# Editing an antibody Fv against bacterial flavodoxin

Target, bacterial flavodoxin: MKIAIRYYSKFGHSAQMAQVIGDVMGVKPESIETPLTEEVDILFVGAGLFLGKVNGGIKDFARSLNPQKVKKVVCFGSSAIVNSPVPQLRSIFEDLGFSVATESFSCHGSMGPIYGGHPNADDLQSLREFVSRNYK

Starting Fv, numbered sequentially along each chain: VH: QVQLQQSAAELARPGASVKMSCKASGYTFTSFIIHWIKQRPGQGLEWIGYIDLVDGDKEYNQKFRDKTTLTADKSSSTAYMQLSSLTSEDSAVYYCARLPYEYDYDSYWGQGTLVTVSA VL: QAVVTQESALTTSPGETVTLTCRSSTGAVTAGNYANWVQEKPDHLFTGLIGGTFIRIPGVPARFSGSLIGDKAALTITGAQTEDEAIYFCALVYDGELVFGGGTKLTVL

Folding the sequences together gives this model.
Amino acid sequence: MKIAIRYYSKFGHSAQMAQVIGDVMGVKPESIETPLTEEVDILFVGAGLFLGKVNGGIKDFARSLNPQKVKKVVCFGSSAIVNSPVPQLRSIFEDLGFSVATESFSCHGSMGPIYGGHPNADDLQSLREFVSRNYK
Amino acid sequence: QVQLQQSAAELARPGASVKMSCKASGYTFTSFIIHWIKQRPGQGLEWIGYIDLVDGDKEYNQKFRDKTTLTADKSSSTAYMQLSSLTSEDSAVYYCARLPYEYDYDSYWGQGTLVTVSA
Amino acid sequence: QAVVTQESALTTSPGETVTLTCRSSTGAVTAGNYANWVQEKPDHLFTGLIGGTFIRIPGVPARFSGSLIGDKAALTITGAQTEDEAIYFCALVYDGELVFGGGTKLTVL
Repeated sequence: MKIAIRYYSKFGHSAQMAQVIGDVMGVKPESIETPLTEEVDILFVGAGLFLGKVNGGIKDFARSLNPQKVKKVVCFGSSAIVNSPVPQLRSIFEDLGFSVATESFSCHGSMGPIYGGHPNADDLQSLREFVSRNYK
Repeated sequence: QVQLQQSAAELARPGASVKMSCKASGYTFTSFIIHWIKQRPGQGLEWIGYIDLVDGDKEYNQKFRDKTTLTADKSSSTAYMQLSSLTSEDSAVYYCARLPYEYDYDSYWGQGTLVTVSA
Repeated sequence: QAVVTQESALTTSPGETVTLTCRSSTGAVTAGNYANWVQEKPDHLFTGLIGGTFIRIPGVPARFSGSLIGDKAALTITGAQTEDEAIYFCALVYDGELVFGGGTKLTVL
């Protein structure tokens, strides 16, 4: 099984989550600036929100891929007190013809005193369990 | 102490361009996002866009996309905004600011740069 | 296209509780609109008060709070003080862009 992990992370939250996925799956996570040219069975893609929106770089990354070379996309991400980034991530990849898994993971990330320290150890453990349950 | 120091007032003719600056101090310039805001008398505030110094990302209000260019010089901790094809509608005070959205819990505003467009 | 509407002016007295509102032309304001409140005092002095609808910015007095009330975002000043006389702007996020309201002039007599 070939696995890739790609993320966009302004302040480290999605990178932190990507590292947990990488630890479970035995794969090095990379930012979306690292090209993906090989065929993969699973692509984990992650981002957070800024001004309520997933960064446009995710769409550019998705456009650089061949949907025929990615069997399944699994979305993950963090958001502060509102809305998961997952629906936007899903829409971006589905609109480009990718097969997107129904299972996904999201949790809160910190915004000042709100969810300070998040993703925390419990959030990351929940992410670890999600990945292990579905893909190990 | 965080400070955003903006450049001096500009007097320009219609059709010209102006470029104003916003020099940051008291924090790590490349770790944050700078927003730009326009204030016309009696018109309130308009958001122009932002430049993200972390990754170079930029976004513009659609109204200003063809009017404005946002840039930065990381070595001098300075953000810039250029206005092109000036008209009287561009006469305003322009602010640079850090705003409290995802990943930034503080708010800091520059003192503003007055632009006056006069024939 | 979205229009953000605020009261043009409000008057209160020292010690009173006053609430300023921020209405969206597109429907009910939600937490996903990330309401932001800013105070403007003379000589273009801007001070951020509230971000993310609810979050008081560090150093802002505890009398300022942000909330959702009905279909609107709200800024409440509990026990107004004479130095709170200012213009208050809200901004709402729509699809990655900010839209400011017209501002509320608060008078404290």

Every structure and every verdict on binding here comes from computation, not from experiment.

## Heavy-chain CDR3 and the light-chain loops

What happens when the starting design takes heavy-chain Val54Ile and Tyr103Glu with light-chain Ile55Phe?

Result: The edits are predicted to impair binding greatly, so the start remains the incumbent. Heavy-chain Tyr103 lies against target Phe11 and His13; glutamate keeps the Phe11 contact but meets His13 through a hydrogen bond. Heavy-chain Ile54 gains packing on target Lys10 and Phe11, while light-chain Phe55 keeps target Met111 and trades Pro113 and Ile114 for Gly112. A charged group may be a poor substitute for the tyrosine ring, though no edit is isolated.

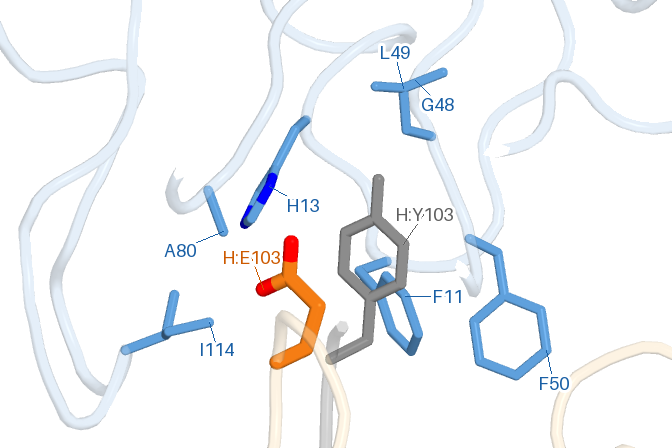
Heavy-chain Tyr103Glu, with the old side chain gray, the new one orange, and target residues including Phe11 and His13 blue. Throughout, dashed lines are the polar contacts of just the one model drawn; the discussion ignores those that don't recur across predictions.

What if heavy-chain Tyr103Glu and light-chain Ile55Phe come with light-chain Asp95Asn instead?

Result: This design is far inferior by the score and is dropped. Light-chain Asp95 only grazes target Lys53 in the start. The edited Fv cannot be placed reliably on the target, so there are no new contacts to interpret, but suspicion falls on the edits shared with the previous design.

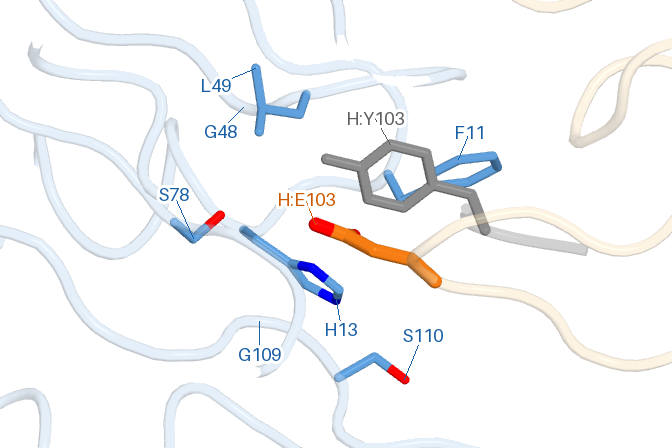
Heavy-chain Tyr103Glu, shown with target Phe11, His13 and Leu49.

How do heavy-chain Tyr103Trp and Tyr105Gln fare alongside light-chain Gly32Tyr and Gly96Arg?

Result: The set is predicted to be strongly deleterious, and the incumbent stands. Beforehand, heavy-chain Tyr105 rests on target Met111 and Gly112, light-chain Gly32 brushes target Val82, and light-chain Gly96 makes a backbone-to-backbone hydrogen bond with target Leu51. No dependable arrangement emerges afterwards. Large side chains in place of the glycines might crowd the interface, but that is conjecture.

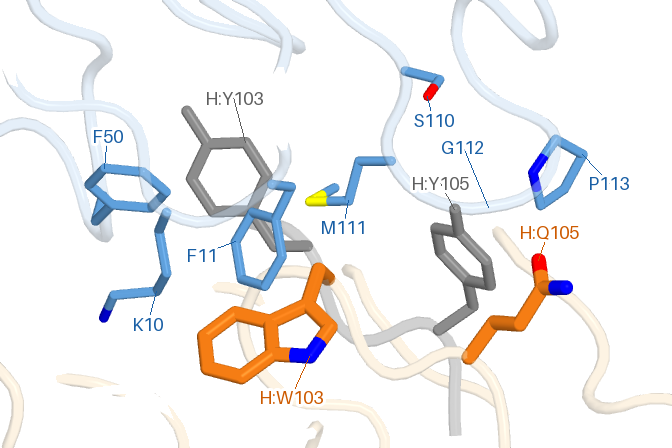
Heavy-chain Tyr103Trp and Tyr105Gln, shown with target Phe11, Met111 and Gly112.

## Heavy-chain CDR1

What does heavy-chain Phe29Ser do by itself?

Result: It is predicted to improve binding, and this design becomes the incumbent. Neither residue makes steady contact with the target. Elsewhere, heavy-chain Ser31 now meets target Lys10, and heavy-chain His35 and Trp47 reach target Leu51. Hydrogen bonds are lost from heavy-chain Asp55 to target Tyr8 and from heavy-chain Glu102 to the target Leu51 backbone. The benefit appears indirect: removing a bulky ring may let the loop settle differently.

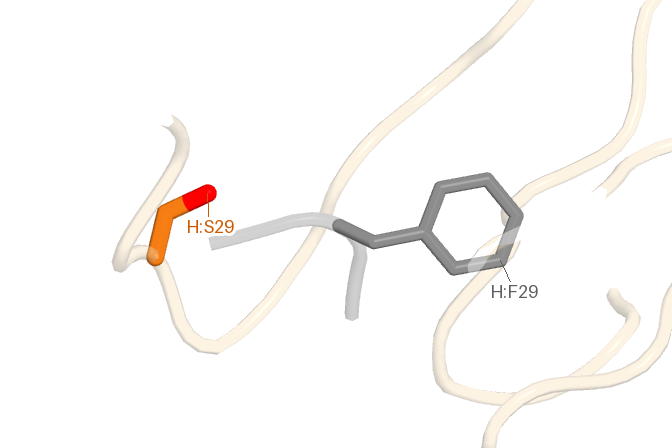
Heavy-chain Phe29Ser, with the old binder laid onto the new pose and no target residue near enough to draw.

## The CDR3 loops and their neighbors

With Ser29 in place, what follows from heavy-chain Asp57Ser and Tyr101Phe plus light-chain Val93Tyr and Gly96Ser?

Result: The combination is predicted to impair binding severely and is not kept. In the incumbent, heavy-chain Asp57 forms a salt bridge with target Lys10 and a hydrogen bond with Asn55, while heavy-chain Tyr101 and light-chain Val93 and Gly96 all touch target Leu51. The new complex is too uncertain to read. Lost charge pairing and crowding around Leu51 are both plausible causes.

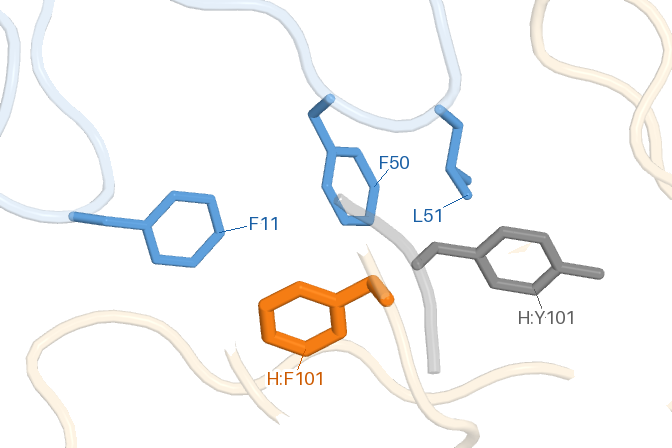
Heavy-chain Tyr101Phe, shown with target Phe11, Phe50 and Leu51.

What about heavy-chain Tyr101Met and Tyr103His with light-chain Val93Trp and Gly96Trp?

Result: By the score this design is far inferior, leaving the incumbent in place. Heavy-chain Tyr103 spans target Phe11, His13, Ser79, Ala80 and Gly109 and hydrogen-bonds to Ser78 and the Ser79 backbone; histidine retains only Phe11. Heavy-chain Met101 keeps target Leu51 but loses Phe50. Light-chain Trp93 adds a hydrogen bond to the target Leu51 backbone, whereas light-chain Trp96 gives up its own and leans on target Lys53. Losing the reach of Tyr103 probably contributes.

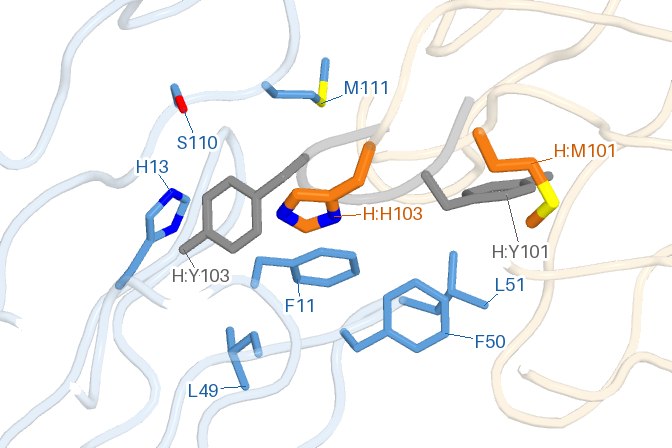
Heavy-chain Tyr103His and Tyr101Met, shown with target Phe11, His13, Phe50 and Leu51.

How does light-chain Asp95Asn behave alone?

Result: It is predicted to be roughly neutral, and the incumbent keeps its aspartate. That residue now forms a salt bridge with target Lys53, which asparagine scarcely reaches. Light-chain Tyr34 and Ile55 also lose touch with target Val82 and Ile81, respectively. The bridge seems to be worth little, perhaps because water competes well for these charges.

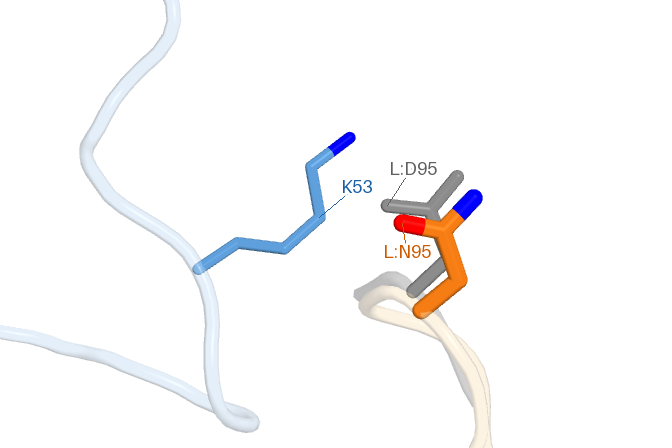
Light-chain Asp95Asn, shown with target Lys53.

What comes of heavy-chain Tyr101Asn and Tyr105Phe together with light-chain Tyr34Leu?

Result: The trio is predicted to be beneficial and is carried forward. Heavy-chain Asn101 keeps target Phe50 but releases Leu51, while light-chain position 34 shifts from target Gly52 and Val82 onto Leu51. Heavy-chain Phe105 holds target Met111 and Gly112 without Pro113. Heavy-chain Glu102 gains hydrogen bonds to the backbone of target Leu51 and Gly52, and heavy-chain Glu59 pairs with target Lys53, though some packing on target Leu49 and Leu51 disappears. Smaller side chains may seat this target loop better, but the credit belongs to the set.

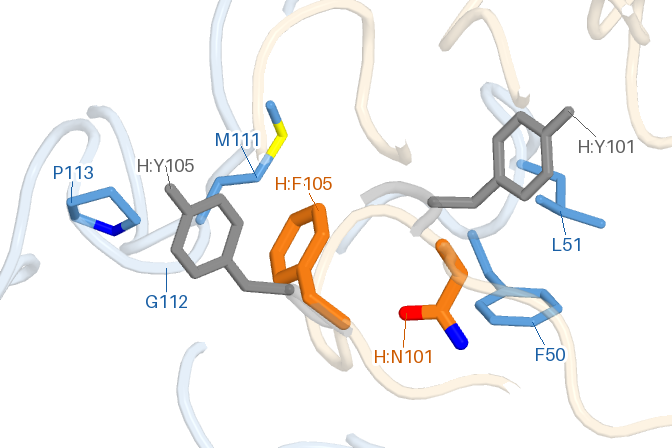
Heavy-chain Tyr105Phe and Tyr101Asn, shown with target Phe50, Leu51, Met111 and Gly112.

## Around target Lys10, Phe11 and Leu51

How does this incumbent respond to heavy-chain Ser31Trp, Ile33Phe, Asp57Val and Asn101Leu?

Result: These edits are predicted to be highly deleterious and are discarded. Heavy-chain Trp31 and Phe33 both reach target Phe11, and heavy-chain Leu101 touches target Leu51 instead of Phe50. Valine cannot reproduce the bonds from heavy-chain Asp57 to target Lys10 and Asn55. Heavy-chain Glu102 and Tyr103 also lose hydrogen bonds to the target backbone at Gly52 and Leu49. Extra hydrophobic contact apparently fails to repay the polar losses.

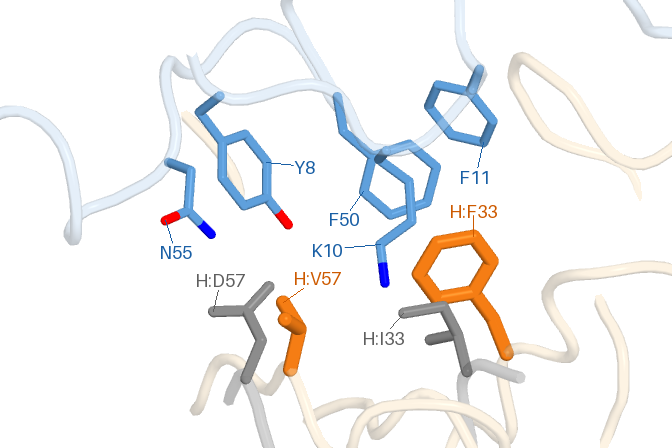
Heavy-chain Ile33Phe and Asp57Val, shown with target Lys10, Phe11, Phe50 and Asn55.

What is the effect of heavy-chain Ser29Phe, Ser31Ala and Phe105Tyr?

Result: The design is far inferior by the score, so the incumbent holds. Heavy-chain Ala31 and Ile33 lose contact with target Lys10, although heavy-chain Asp55 regains its bond to target Tyr8. Heavy-chain Tyr105 touches the same residues as phenylalanine, and heavy-chain Phe29 has no steady target contact. These modest shifts hardly explain so large a drop, but its direction agrees with the earlier preference for Ser29.

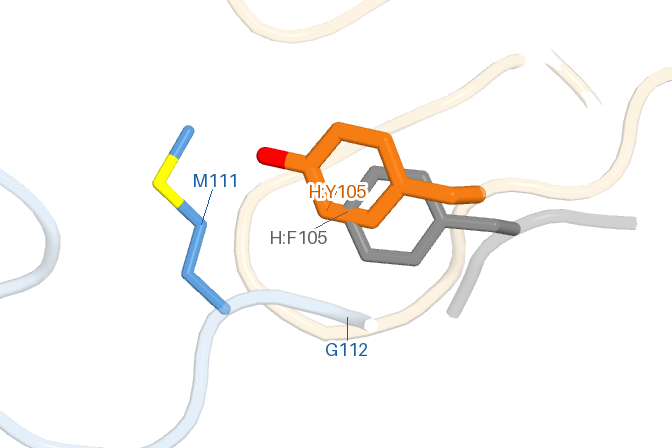
Heavy-chain Phe105Tyr, shown with target Met111 and Gly112.

Where do heavy-chain Ser31Thr and Tyr103Arg with light-chain Gly96Asn lead?

Result: They are predicted to impair binding sharply, and none is retained. Heavy-chain Thr31 still touches target Lys10, and light-chain Asn96 preserves the backbone bond to target Leu51 while adding contact with Lys53. Heavy-chain Arg103 keeps target Phe11 but loses His13, Leu49 and Phe50, including the hydrogen bond to the Leu49 backbone. It is the likeliest cause, since a flexible cation is a poor copy of a ring on this largely nonpolar patch.

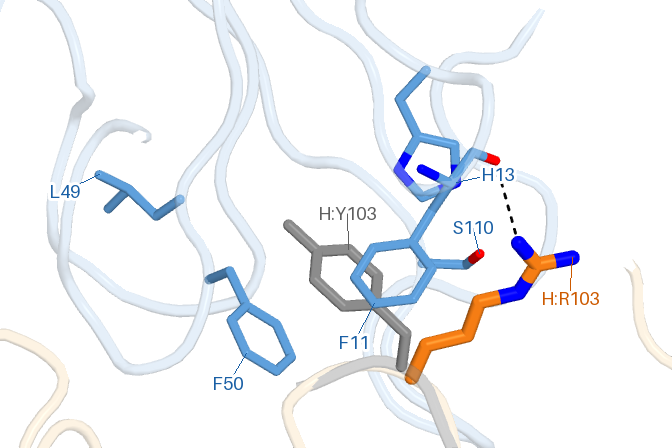
Heavy-chain Tyr103Arg, shown with target Phe11, His13, Leu49 and Phe50.

What if heavy-chain Ser31Pro joins light-chain Leu34Ile, Val93Ala and Glu97Gln?

Result: This design is superior by the score and takes over as incumbent. Heavy-chain Pro31 covers target Phe11 as well as Lys10. Light-chain Ile34 and Ala93 both stay against target Leu51, and light-chain position 97 has no lasting contact before or after. Light-chain Phe54 gains target Pro113, while heavy-chain Ile33, Glu59 and Phe105 lose target Lys10, Lys53 and Gly112, respectively. Proline's compact nonpolar ring and an adjusted fit around Leu51 could each help.

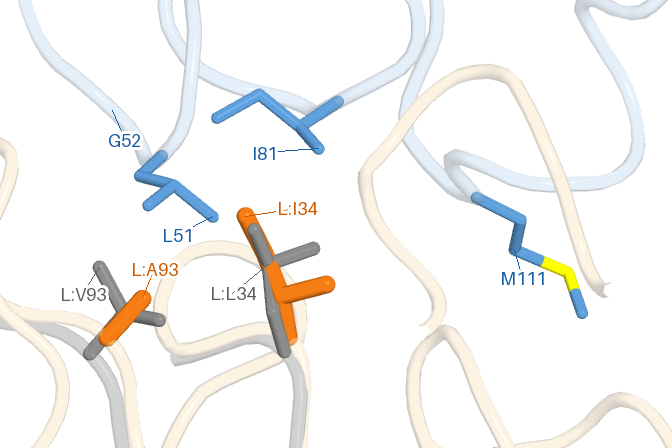
Light-chain Leu34Ile and Val93Ala, shown with target Leu51, Gly52 and Ile81.

## Across the heavy-chain loops

How do heavy-chain Pro31Glu, Ile33Thr and Tyr50Glu compare with that incumbent?

Result: They are predicted to be deleterious and are set aside. Heavy-chain Glu31 and Thr33 keep their predecessors' partners, but heavy-chain Glu50 only skims target Phe50, where tyrosine presses on both Phe50 and Leu51. The salt bridge from heavy-chain Glu59 to target Lys53 returns, and light-chain Phe54 leaves target Pro113. Exchanging an aromatic wall for a charge beside hydrophobic residues is a plausible cost.

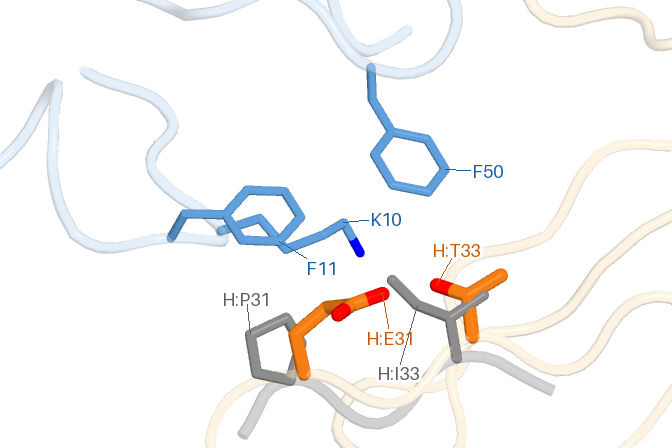
Heavy-chain Pro31Glu and Ile33Thr, shown with target Lys10, Phe11 and Phe50.

What happens with heavy-chain Pro31Glu, Glu102Phe and Asp104Leu plus light-chain Gly32Ile?

Result: The set is predicted to impair binding, and the incumbent stays. Heavy-chain Phe102 lies on target Ala80 and Ile81, without glutamate's hydrogen bonds to the Leu51 and Gly52 backbone. Heavy-chain Glu31 keeps target Lys10 and Phe11, heavy-chain Leu104 has no steady partner, and light-chain Ile32 packs against target Gly52, Ile81 and Asn83. The added packing may not compensate for removing a carboxylate suited to backbone amides.

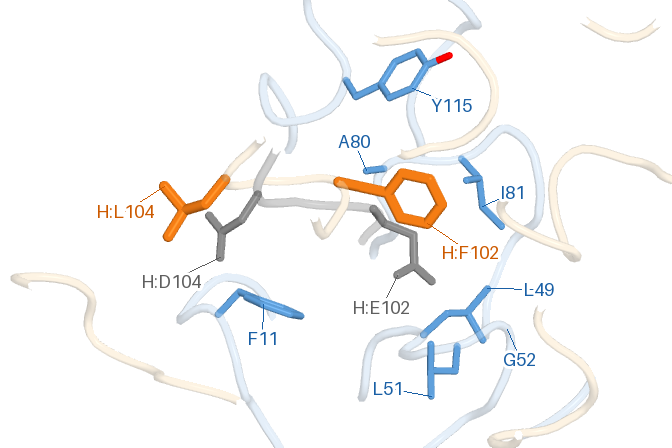
Heavy-chain Glu102Phe and Asp104Leu, shown with target Leu51, Gly52, Ala80 and Ile81.

What do heavy-chain Ile33Pro, Asp55Gly and Asp57Asn do alongside light-chain Tyr94Arg?

Result: The design is inferior by the score and is not adopted. Heavy-chain positions 55 and 57 lose their salt bridges to target Lys10; Asn57 offers it a hydrogen bond instead and lets go of target Asn55. Heavy-chain Pro33 still meets target Phe50, and light-chain position 94 remains at the fringe of target Leu51. Reduced charge pairing around the lysine is the simplest reading, though it is not isolated.

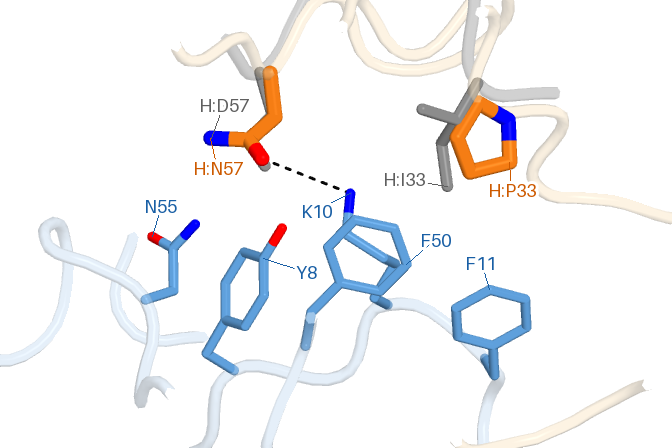
Heavy-chain Asp57Asn and Ile33Pro, shown with target Lys10, Phe50 and Asn55.

## The whole interface

The best design carries heavy-chain Phe29Ser, Ser31Pro, Tyr101Asn and Tyr105Phe with light-chain Tyr34Ile, Val93Ala and Glu97Gln. It is far superior to the start by the score, and its interface is predicted with confidence.

Its sequence: VH: QVQLQQSAAELARPGASVKMSCKASGYTSTPFIIHWIKQRPGQGLEWIGYIDLVDGDKEYNQKFRDKTTLTADKSSSTAYMQLSSLTSEDSAVYYCARLPNEYDFDSYWGQGTLVTVSA VL: QAVVTQESALTTSPGETVTLTCRSSTGAVTAGNIANWVQEKPDHLFTGLIGGTFIRIPGVPARFSGSLIGDKAALTITGAQTEDEAIYFCALAYDGQLVFGGGTKLTVL

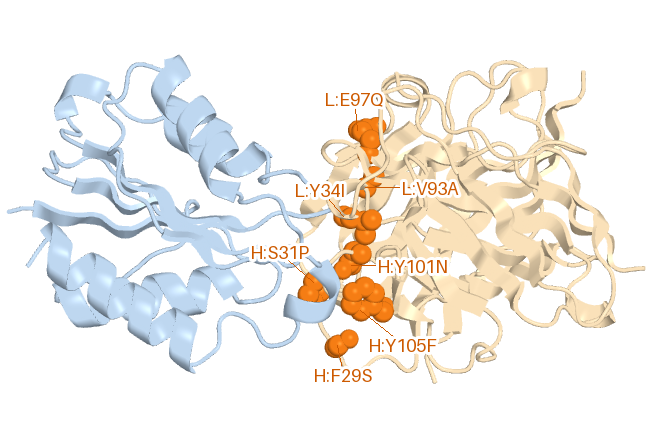
The final complex, with the target pale blue, the binder pale orange, and side chains that differ from the start as orange spheres.

What, then, does this flavodoxin want from a binder? Most edits come in groups, so the answer is largely inferred. The predictions favor acidic side chains at heavy-chain 52, 55 and 57 around target Lys10, and heavy-chain Glu102 against the backbone of target Leu51 and Gly52. They also favor heavy-chain Tyr103 beside target Phe11 and His13: every design with glutamate, tryptophan, histidine or arginine there falls far behind.

Target Phe50 and Leu51 are best served by a mostly nonpolar enclosure of heavy-chain Ile33 and Tyr50 and light-chain Ile34, Ala93 and Leu98, with heavy-chain Asn101 alongside and light-chain Gly96 supplying a backbone hydrogen bond. In heavy-chain CDR1, proline at 31 fits against target Lys10 and Phe11, and serine at 29 is the only improvement shown by a lone edit.

The predictions argue against bulky residues at light-chain 93 and 96, and against trading heavy-chain Asp57 or Glu102 for hydrophobic side chains. A salt bridge to target Lys53, by contrast, appears optional.